A tyrosine on a short helical stretch, ringed by side chains of a 65-residue minibinder, was the landmark of this site on the guanine nucleotide exchange factor MSS4 from Chironomini. All structures and effects described here were computed, and none was verified by experiment.

Target sequence: MEVKDFSNEITEDQKNRNKIRCQYCNCLILNSASAHYTDIVFSLPLVHQKRSKSIDDLDTEEFNQYWMIEDMYTFENIGFSNTVGDYKYLICADCEMGPFGYHDLKDKKCYLALKRVKYEN

Starting binder: NENELTFYPIPGYPGGSIKFKNKEVVKEYVRKAVEITYEEYKDQYSKEEMAEKLREVLERRLERQ

That tyrosine, the target's Tyr73, met the binder's Tyr13, Tyr45, Lys53, Leu54 and Val57. Nearby, the binder's first strand and its adjoining loops ran along target residues Ile78 to Asn82. Each variant was built on the best design so far, called the parent, and all mutations were in the binder.

I10Y, K53Y and R64T were tried together, and binding dropped sharply, per the model. Loop residue Ile10 had rested on the target's Ile78, Gly79 and Phe80, while Lys53 and Arg64 in the second helix had formed salt bridges with its Asp71 and Glu76. The variant could not be placed reliably, and either the added bulk or the lost charges could have been responsible.

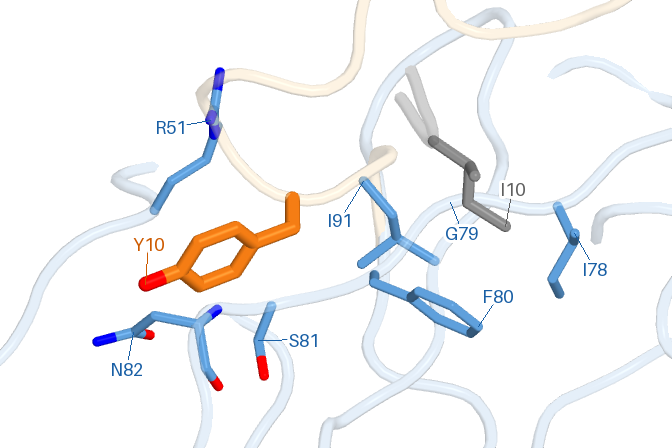
I10Y laid onto the parent's pose near target Ile78, Gly79 and Phe80, with the old side chain gray, the new one orange and target residues blue. Dashes in these pictures mark polar contacts in a single prediction; the discussion ignores those that don't recur across predictions.

The T6Q, Y13A, K53M variant was predicted to bind far worse. Its position on the target was uncertain. Alanine lacked the ring and hydroxyl with which Tyr13 had touched the target's Tyr73 and hydrogen-bonded to nearby backbone, and methionine could not replace the Lys53 salt bridge. Thr6 had bonded to target Asn82 through its backbone.

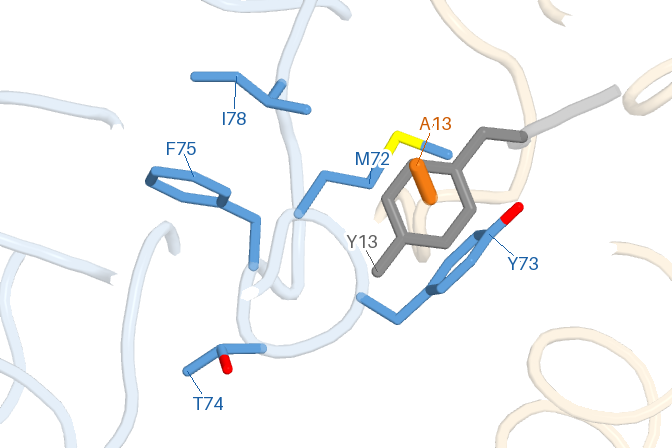
Y13A beside target Met72, Tyr73 and Phe75.

The L5M, T6Y, R61K variant was expected to bind less tightly than the parent. Met5 kept Leu5's hydrophobic contacts with the target's Pro45, Leu58 and Tyr89 and added Val84, but lost the backbone hydrogen bond to target Lys53. Tyr6 retained the bonds to target Asn82, whereas Lys61 gave up arginine's bond to the target's Glu76 backbone. The lost bonds may have outweighed the extra packing.

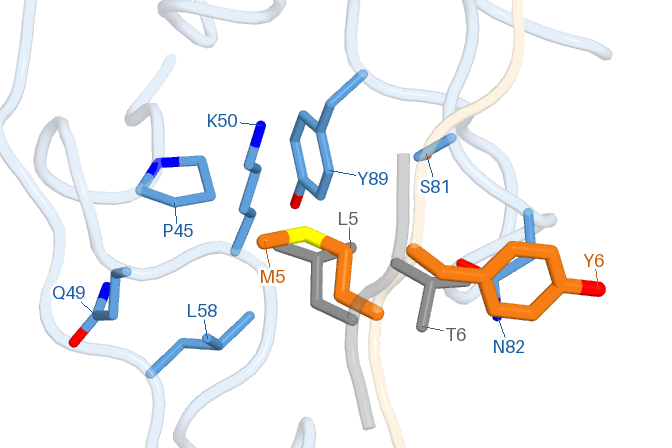
L5M and T6Y among target Pro45, Leu58, Asn82 and Tyr89.

L5M with E40D amounted to a predicted setback. In the first helix, Asp40 preserved the salt bridge to target Lys88. Met5 again lacked the backbone bond to target Lys53, this time also leaving Leu58, and the binder's Glu4 lost its bond to target Asn82. Branched leucine may have seated this loop better than flexible methionine.

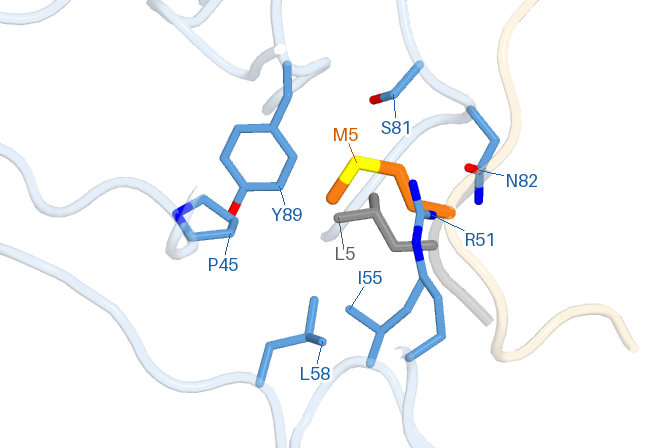
L5M near target Pro45, Leu58, Ser81 and Tyr89.

With E4I and Y45F, modelled binding fell. Ile4 lay against the target's Ser52, Lys53 and Leu58 but lost the backbone bond to Asn82. Phe45 still touched target Asp71 and Tyr73, without a hydroxyl to bond to the aspartate, and the binder's Phe7 slipped away from target Arg51 and Pro99. Trading hydrogen bonds for nonpolar contact apparently did not pay.

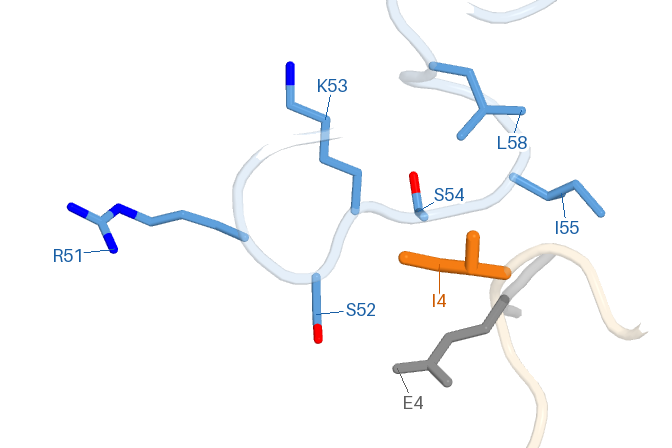
E4I beside target Ser52, Lys53 and Leu58.

The P9W, K53I variant was computed to bind much more weakly. Pro9, in the strand, had only grazed target Gly79, and the binder's Lys53 had both paired with target Asp71 and lain against Tyr73. No dependable pose emerged, perhaps because isoleucine removed the charge or because tryptophan disturbed the strand.

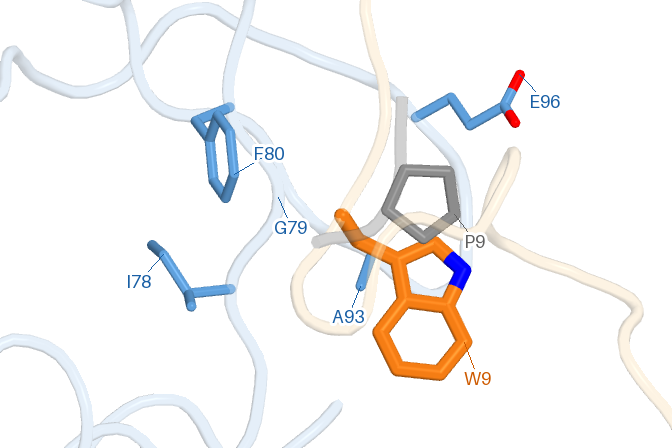
P9W near target Ile78, Gly79 and Phe80.

Y45N with V57I was predicted to hold the target far less tightly than the parent. Tyr45 and Val57 had both bordered the target's Tyr73, with Tyr45 also bonding to Asp71. The binding mode became unclear. Asparagine offered no aromatic surface, and the larger isoleucine may have crowded the target's ring.

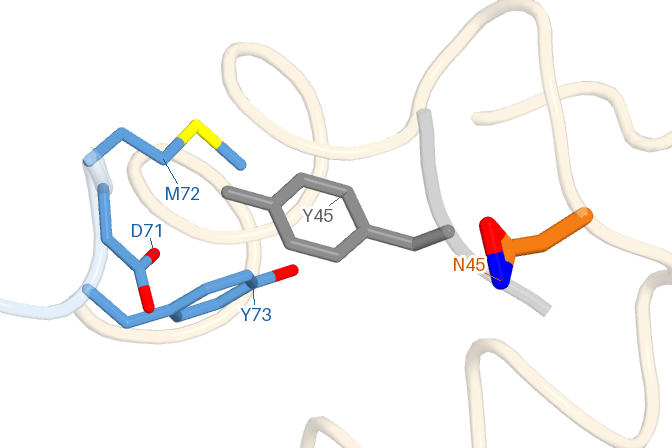
Y45N laid onto the parent's pose by target Asp71, Met72 and Tyr73.

For L5K, F7N and R61K, the computed result was a large setback. Leu5 and Phe7 had covered a largely hydrophobic target patch that included Leu58, Tyr89 and Ile91. Charged and polar replacements plausibly suited it poorly, although Arg61's bond to target Glu76 was also at stake. The model found no trustworthy placement.

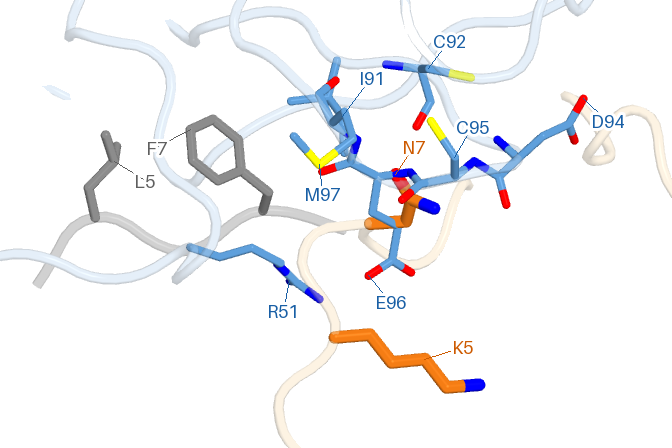
F7N and L5K laid onto the parent's pose, with target Arg51, Ile91 and Asp94.

Y41V, Q44E and R60H were tried next, and predicted binding fell steeply. Tyr41 and Gln44 in the first helix had leaned on the target's Met72 and Lys108, and Arg60 had paired with its Glu76. Valine had less reach, and mostly neutral histidine was a poor salt-bridge partner, but the unresolved pose left the cause open.

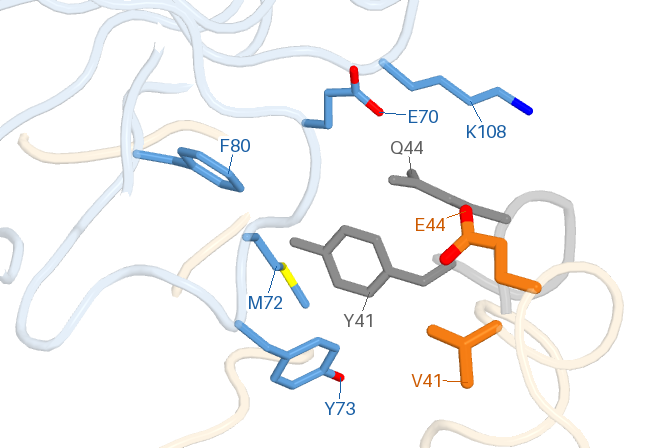
Q44E and Y41V laid onto the parent's pose near target Met72 and Lys108.

The F7Y, K53F, R61K variant was modelled as binding far worse. Tyr7 added a hydroxyl to a ring that had nestled against target Tyr89 and Ile91, Phe53 removed the charge facing target Asp71, and Lys61 shortened the reach toward target Glu76. Without a reliable complex, these effects could not be separated.

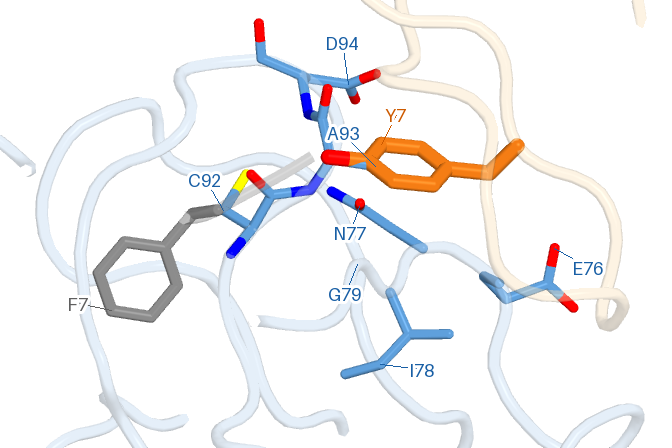
F7Y laid onto the parent's pose, with target Ile78, Gly79, Ala93 and Asp94.

The I10Y, M50Q variant was expected to bind less tightly than the parent. Met50, in the second helix, had merely brushed target Tyr73, while Ile10 had sat directly on target residues Ile78 to Phe80. The pose was uncertain, but a second loss involving Tyr10 suggested that a large ring fitted badly there.

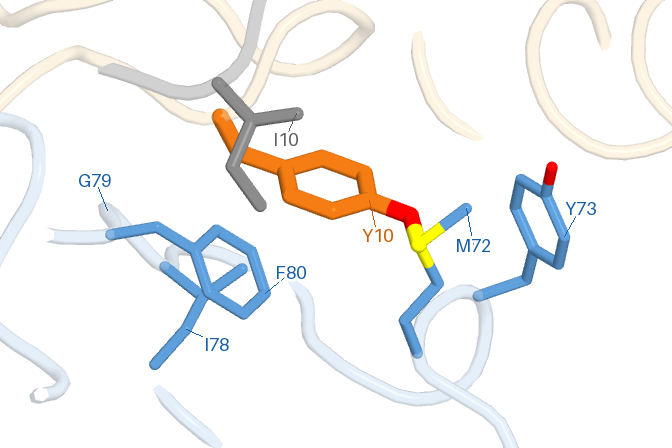
I10Y near target Met72, Ile78, Gly79 and Phe80.

S17V with K53F came out as a major predicted setback. Loop residue Ser17 had hydrogen-bonded to target Asp94 through both backbone and side chain, and valine had no hydroxyl to offer. Phe53 again could not pair with target Asp71. The variant had no well-defined placement.

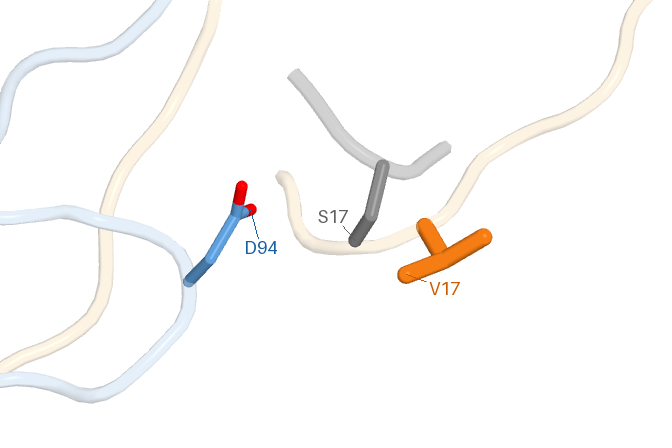
S17V laid onto the parent's pose beside target Asp94.

When T6N, M50Q and R61K were tried, binding dropped, per the model. Thr6 had held target Asn82 through backbone atoms that asparagine also possessed, and Met50 had contributed little contact. Losing Arg61's bond to target Glu76 was one possible cause, though the pose was too doubtful to tell.

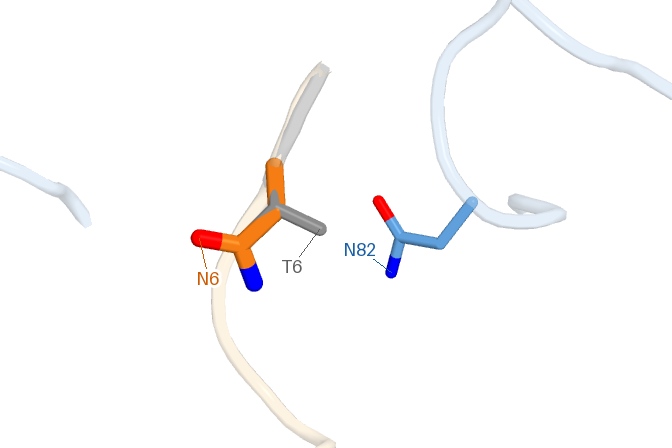
T6N beside target Asn82.

The E4D, I10G, A51E variant was predicted to bind better, and it became the parent. Gly10 exchanged side-chain packing for a backbone hydrogen bond with target Ile78, while the binder's Pro11 settled onto target Met72 and Phe80 and its Tyr13 onto Phe75. Removing the side chain may have let the loop lie closer, though no variant isolated that change. Asp4 kept the bond to target Asn82 but left Ser52, and Glu51 made no lasting target contact. The gain came despite Phe7 losing target Arg51 and Pro99, and Ser17 losing its backbone bond to Asp94.

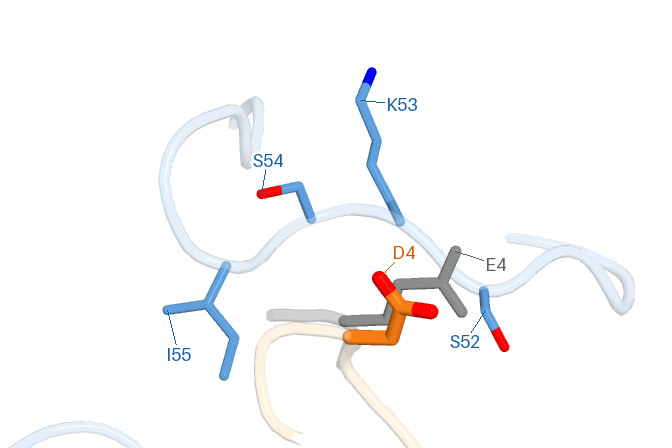
E4D beside target Ser52, Lys53, Ser54 and Ile55.

The Y13F, Y45F variant was predicted to bind far less tightly than this new parent. Phe13 kept most of its packing but lost the hydrogen bonds to the target's Met72 and Phe75 backbone. Phe45 stayed on target Tyr73 and let go of Asp71. Although the binder's Ser17 regained bonds to target Asp94, that did not compensate. Since only two hydroxyls had been removed, at least one evidently mattered.

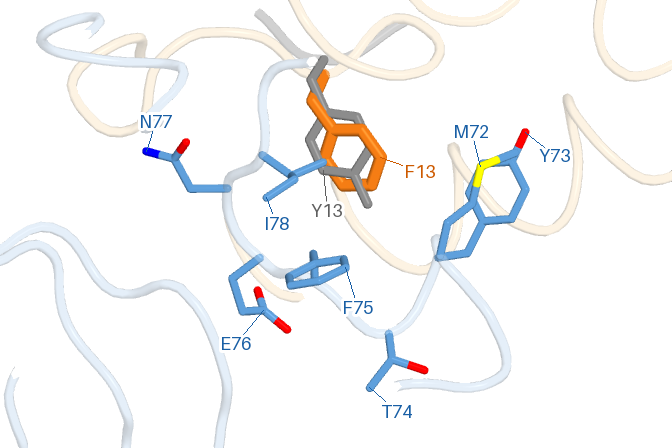
Y13F beside target Met72, Tyr73, Phe75 and Glu76.

In sum, L5E with T6E was a large computed setback. Leu5's contacts with the target's Lys53, Leu58 and Tyr89 disappeared, as did Thr6's bonds to Asn82, and both glutamates only skimmed the surface. The binder's Asn3 also lost its backbone bond to target Ile55. Adjacent negative charges, one at a hydrophobic patch, seemed to peel this segment away.

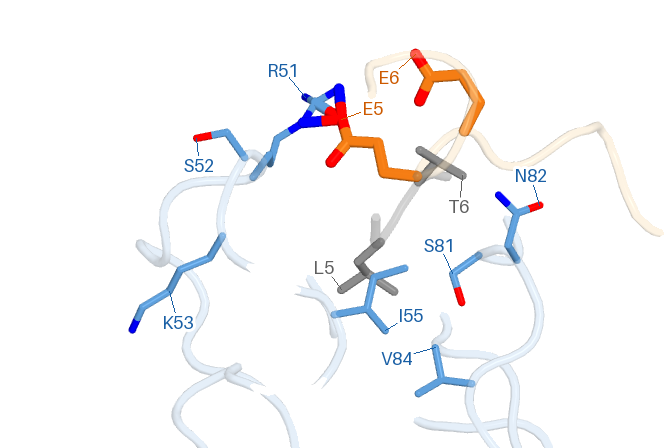
L5E and T6E near target Lys53, Ser81 and Asn82.

E2R and P9L were tried, and modelled binding declined. Glu2 and Pro9 had touched the target only lightly. Arg2 now reached target Glu96, and Leu9 remained marginal, near Phe80. Despite some new contacts elsewhere, the binder's Asn3 lost its bond to target Ile55, and Asp4 and Thr6 each lost one to Asn82. The arginine may have drawn the N-terminus out of position.

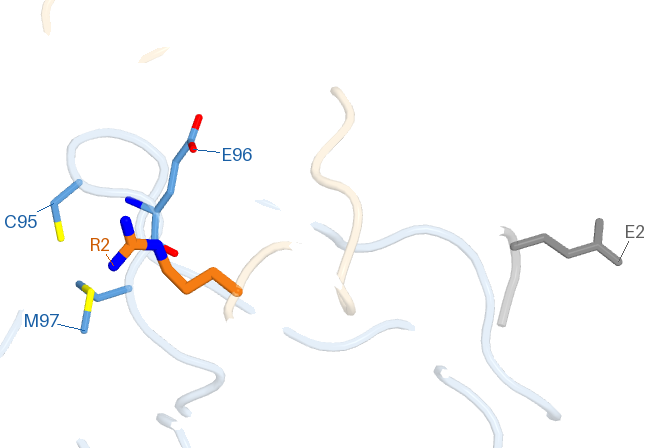
E2R near target Cys95, Glu96 and Met97, with the old binder laid onto the new pose.

The Y8G, D43N variant was computed to bind more tightly, and it replaced the parent. In the strand, Gly8 kept the backbone bond to target Phe80 while giving up tyrosine's contact with Ser81. Asn43, in the first helix, lost the salt bridge to target Lys108. The binder's Pro11 gained contact with target Tyr73, hinting at a closer fit, but the contacts did not fully explain the improvement.

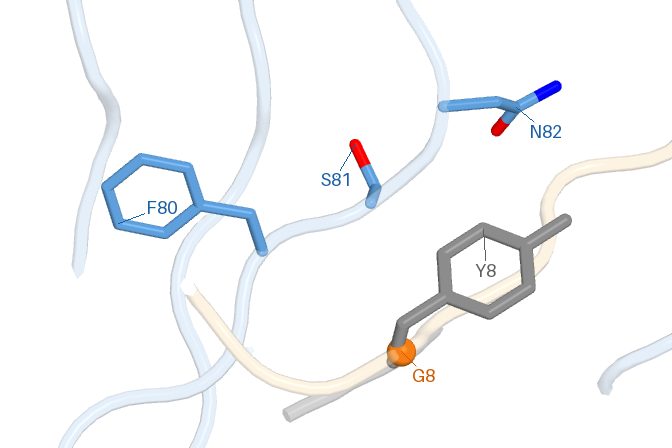
Y8G beside target Phe80, Ser81 and Asn82.

The E40Q, K53Q, R60K variant was expected to bind much more weakly than the parent. The original residues had formed salt bridges with the target's Lys88, Asp71 and Glu76, respectively. The glutamines were uncharged, and lysine lacked arginine's broad bonding group. The pose became unreliable, plausibly through weakened charge pairing.

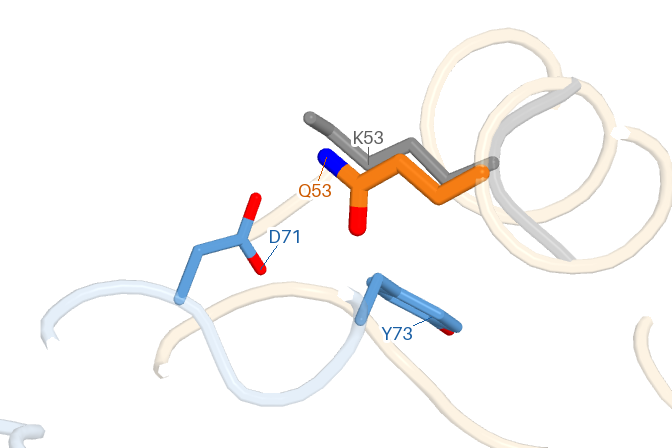
K53Q laid onto the parent's pose beside target Asp71 and Tyr73.

The best design overall carried E4D, Y8G, I10G, D43N and A51E. It had a confidently modelled interface and was predicted to bind far better than the starting binder.

Final binder: NENDLTFGPGPGYPGGSIKFKNKEVVKEYVRKAVEITYEEYKNQYSKEEMEEKLREVLERRLERQ

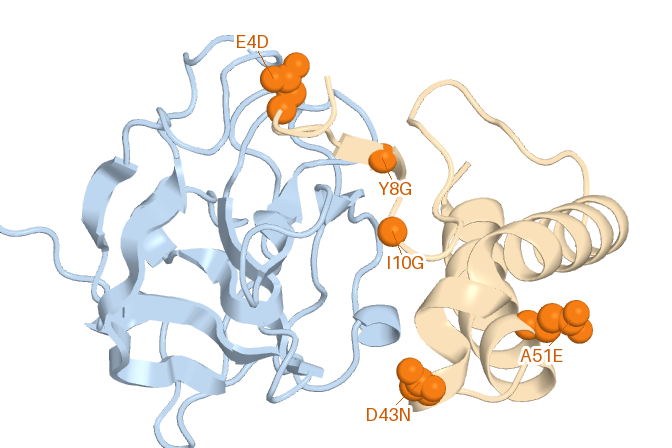
The final complex, with the target pale blue, the binder pale orange and side chains that differ from the start as orange spheres.

The predictions favored a binder whose backbone followed the target closely, with positions 3 and 5 bonded to target Ile55 and Lys53, and positions 6, 8 and 10 to Asn82, Phe80 and Ile78. Glycine suited positions 8 and 10, though each arrived with other mutations. The binder's Leu5 and Phe7 supplied hydrophobic cover around target Tyr89.

Around the target's Tyr73, the model preferred tyrosines at binder positions 13 and 45, hydroxyls included, supported by Pro11, Met50, Leu54 and Val57. It also favored complementary charges: binder Lys53 opposite target Asp71, Arg60 and Arg64 opposite Glu76, and Glu40 opposite Lys88. Every variant that replaced the binder's Lys53 was predicted to be far worse, though always with other changes, whereas the salt bridge at position 43 appeared dispensable. The changes to avoid, on these predictions, were charge at position 5, polar groups at 7, a bulky ring at 10, and extra packing gained at the expense of backbone hydrogen bonds.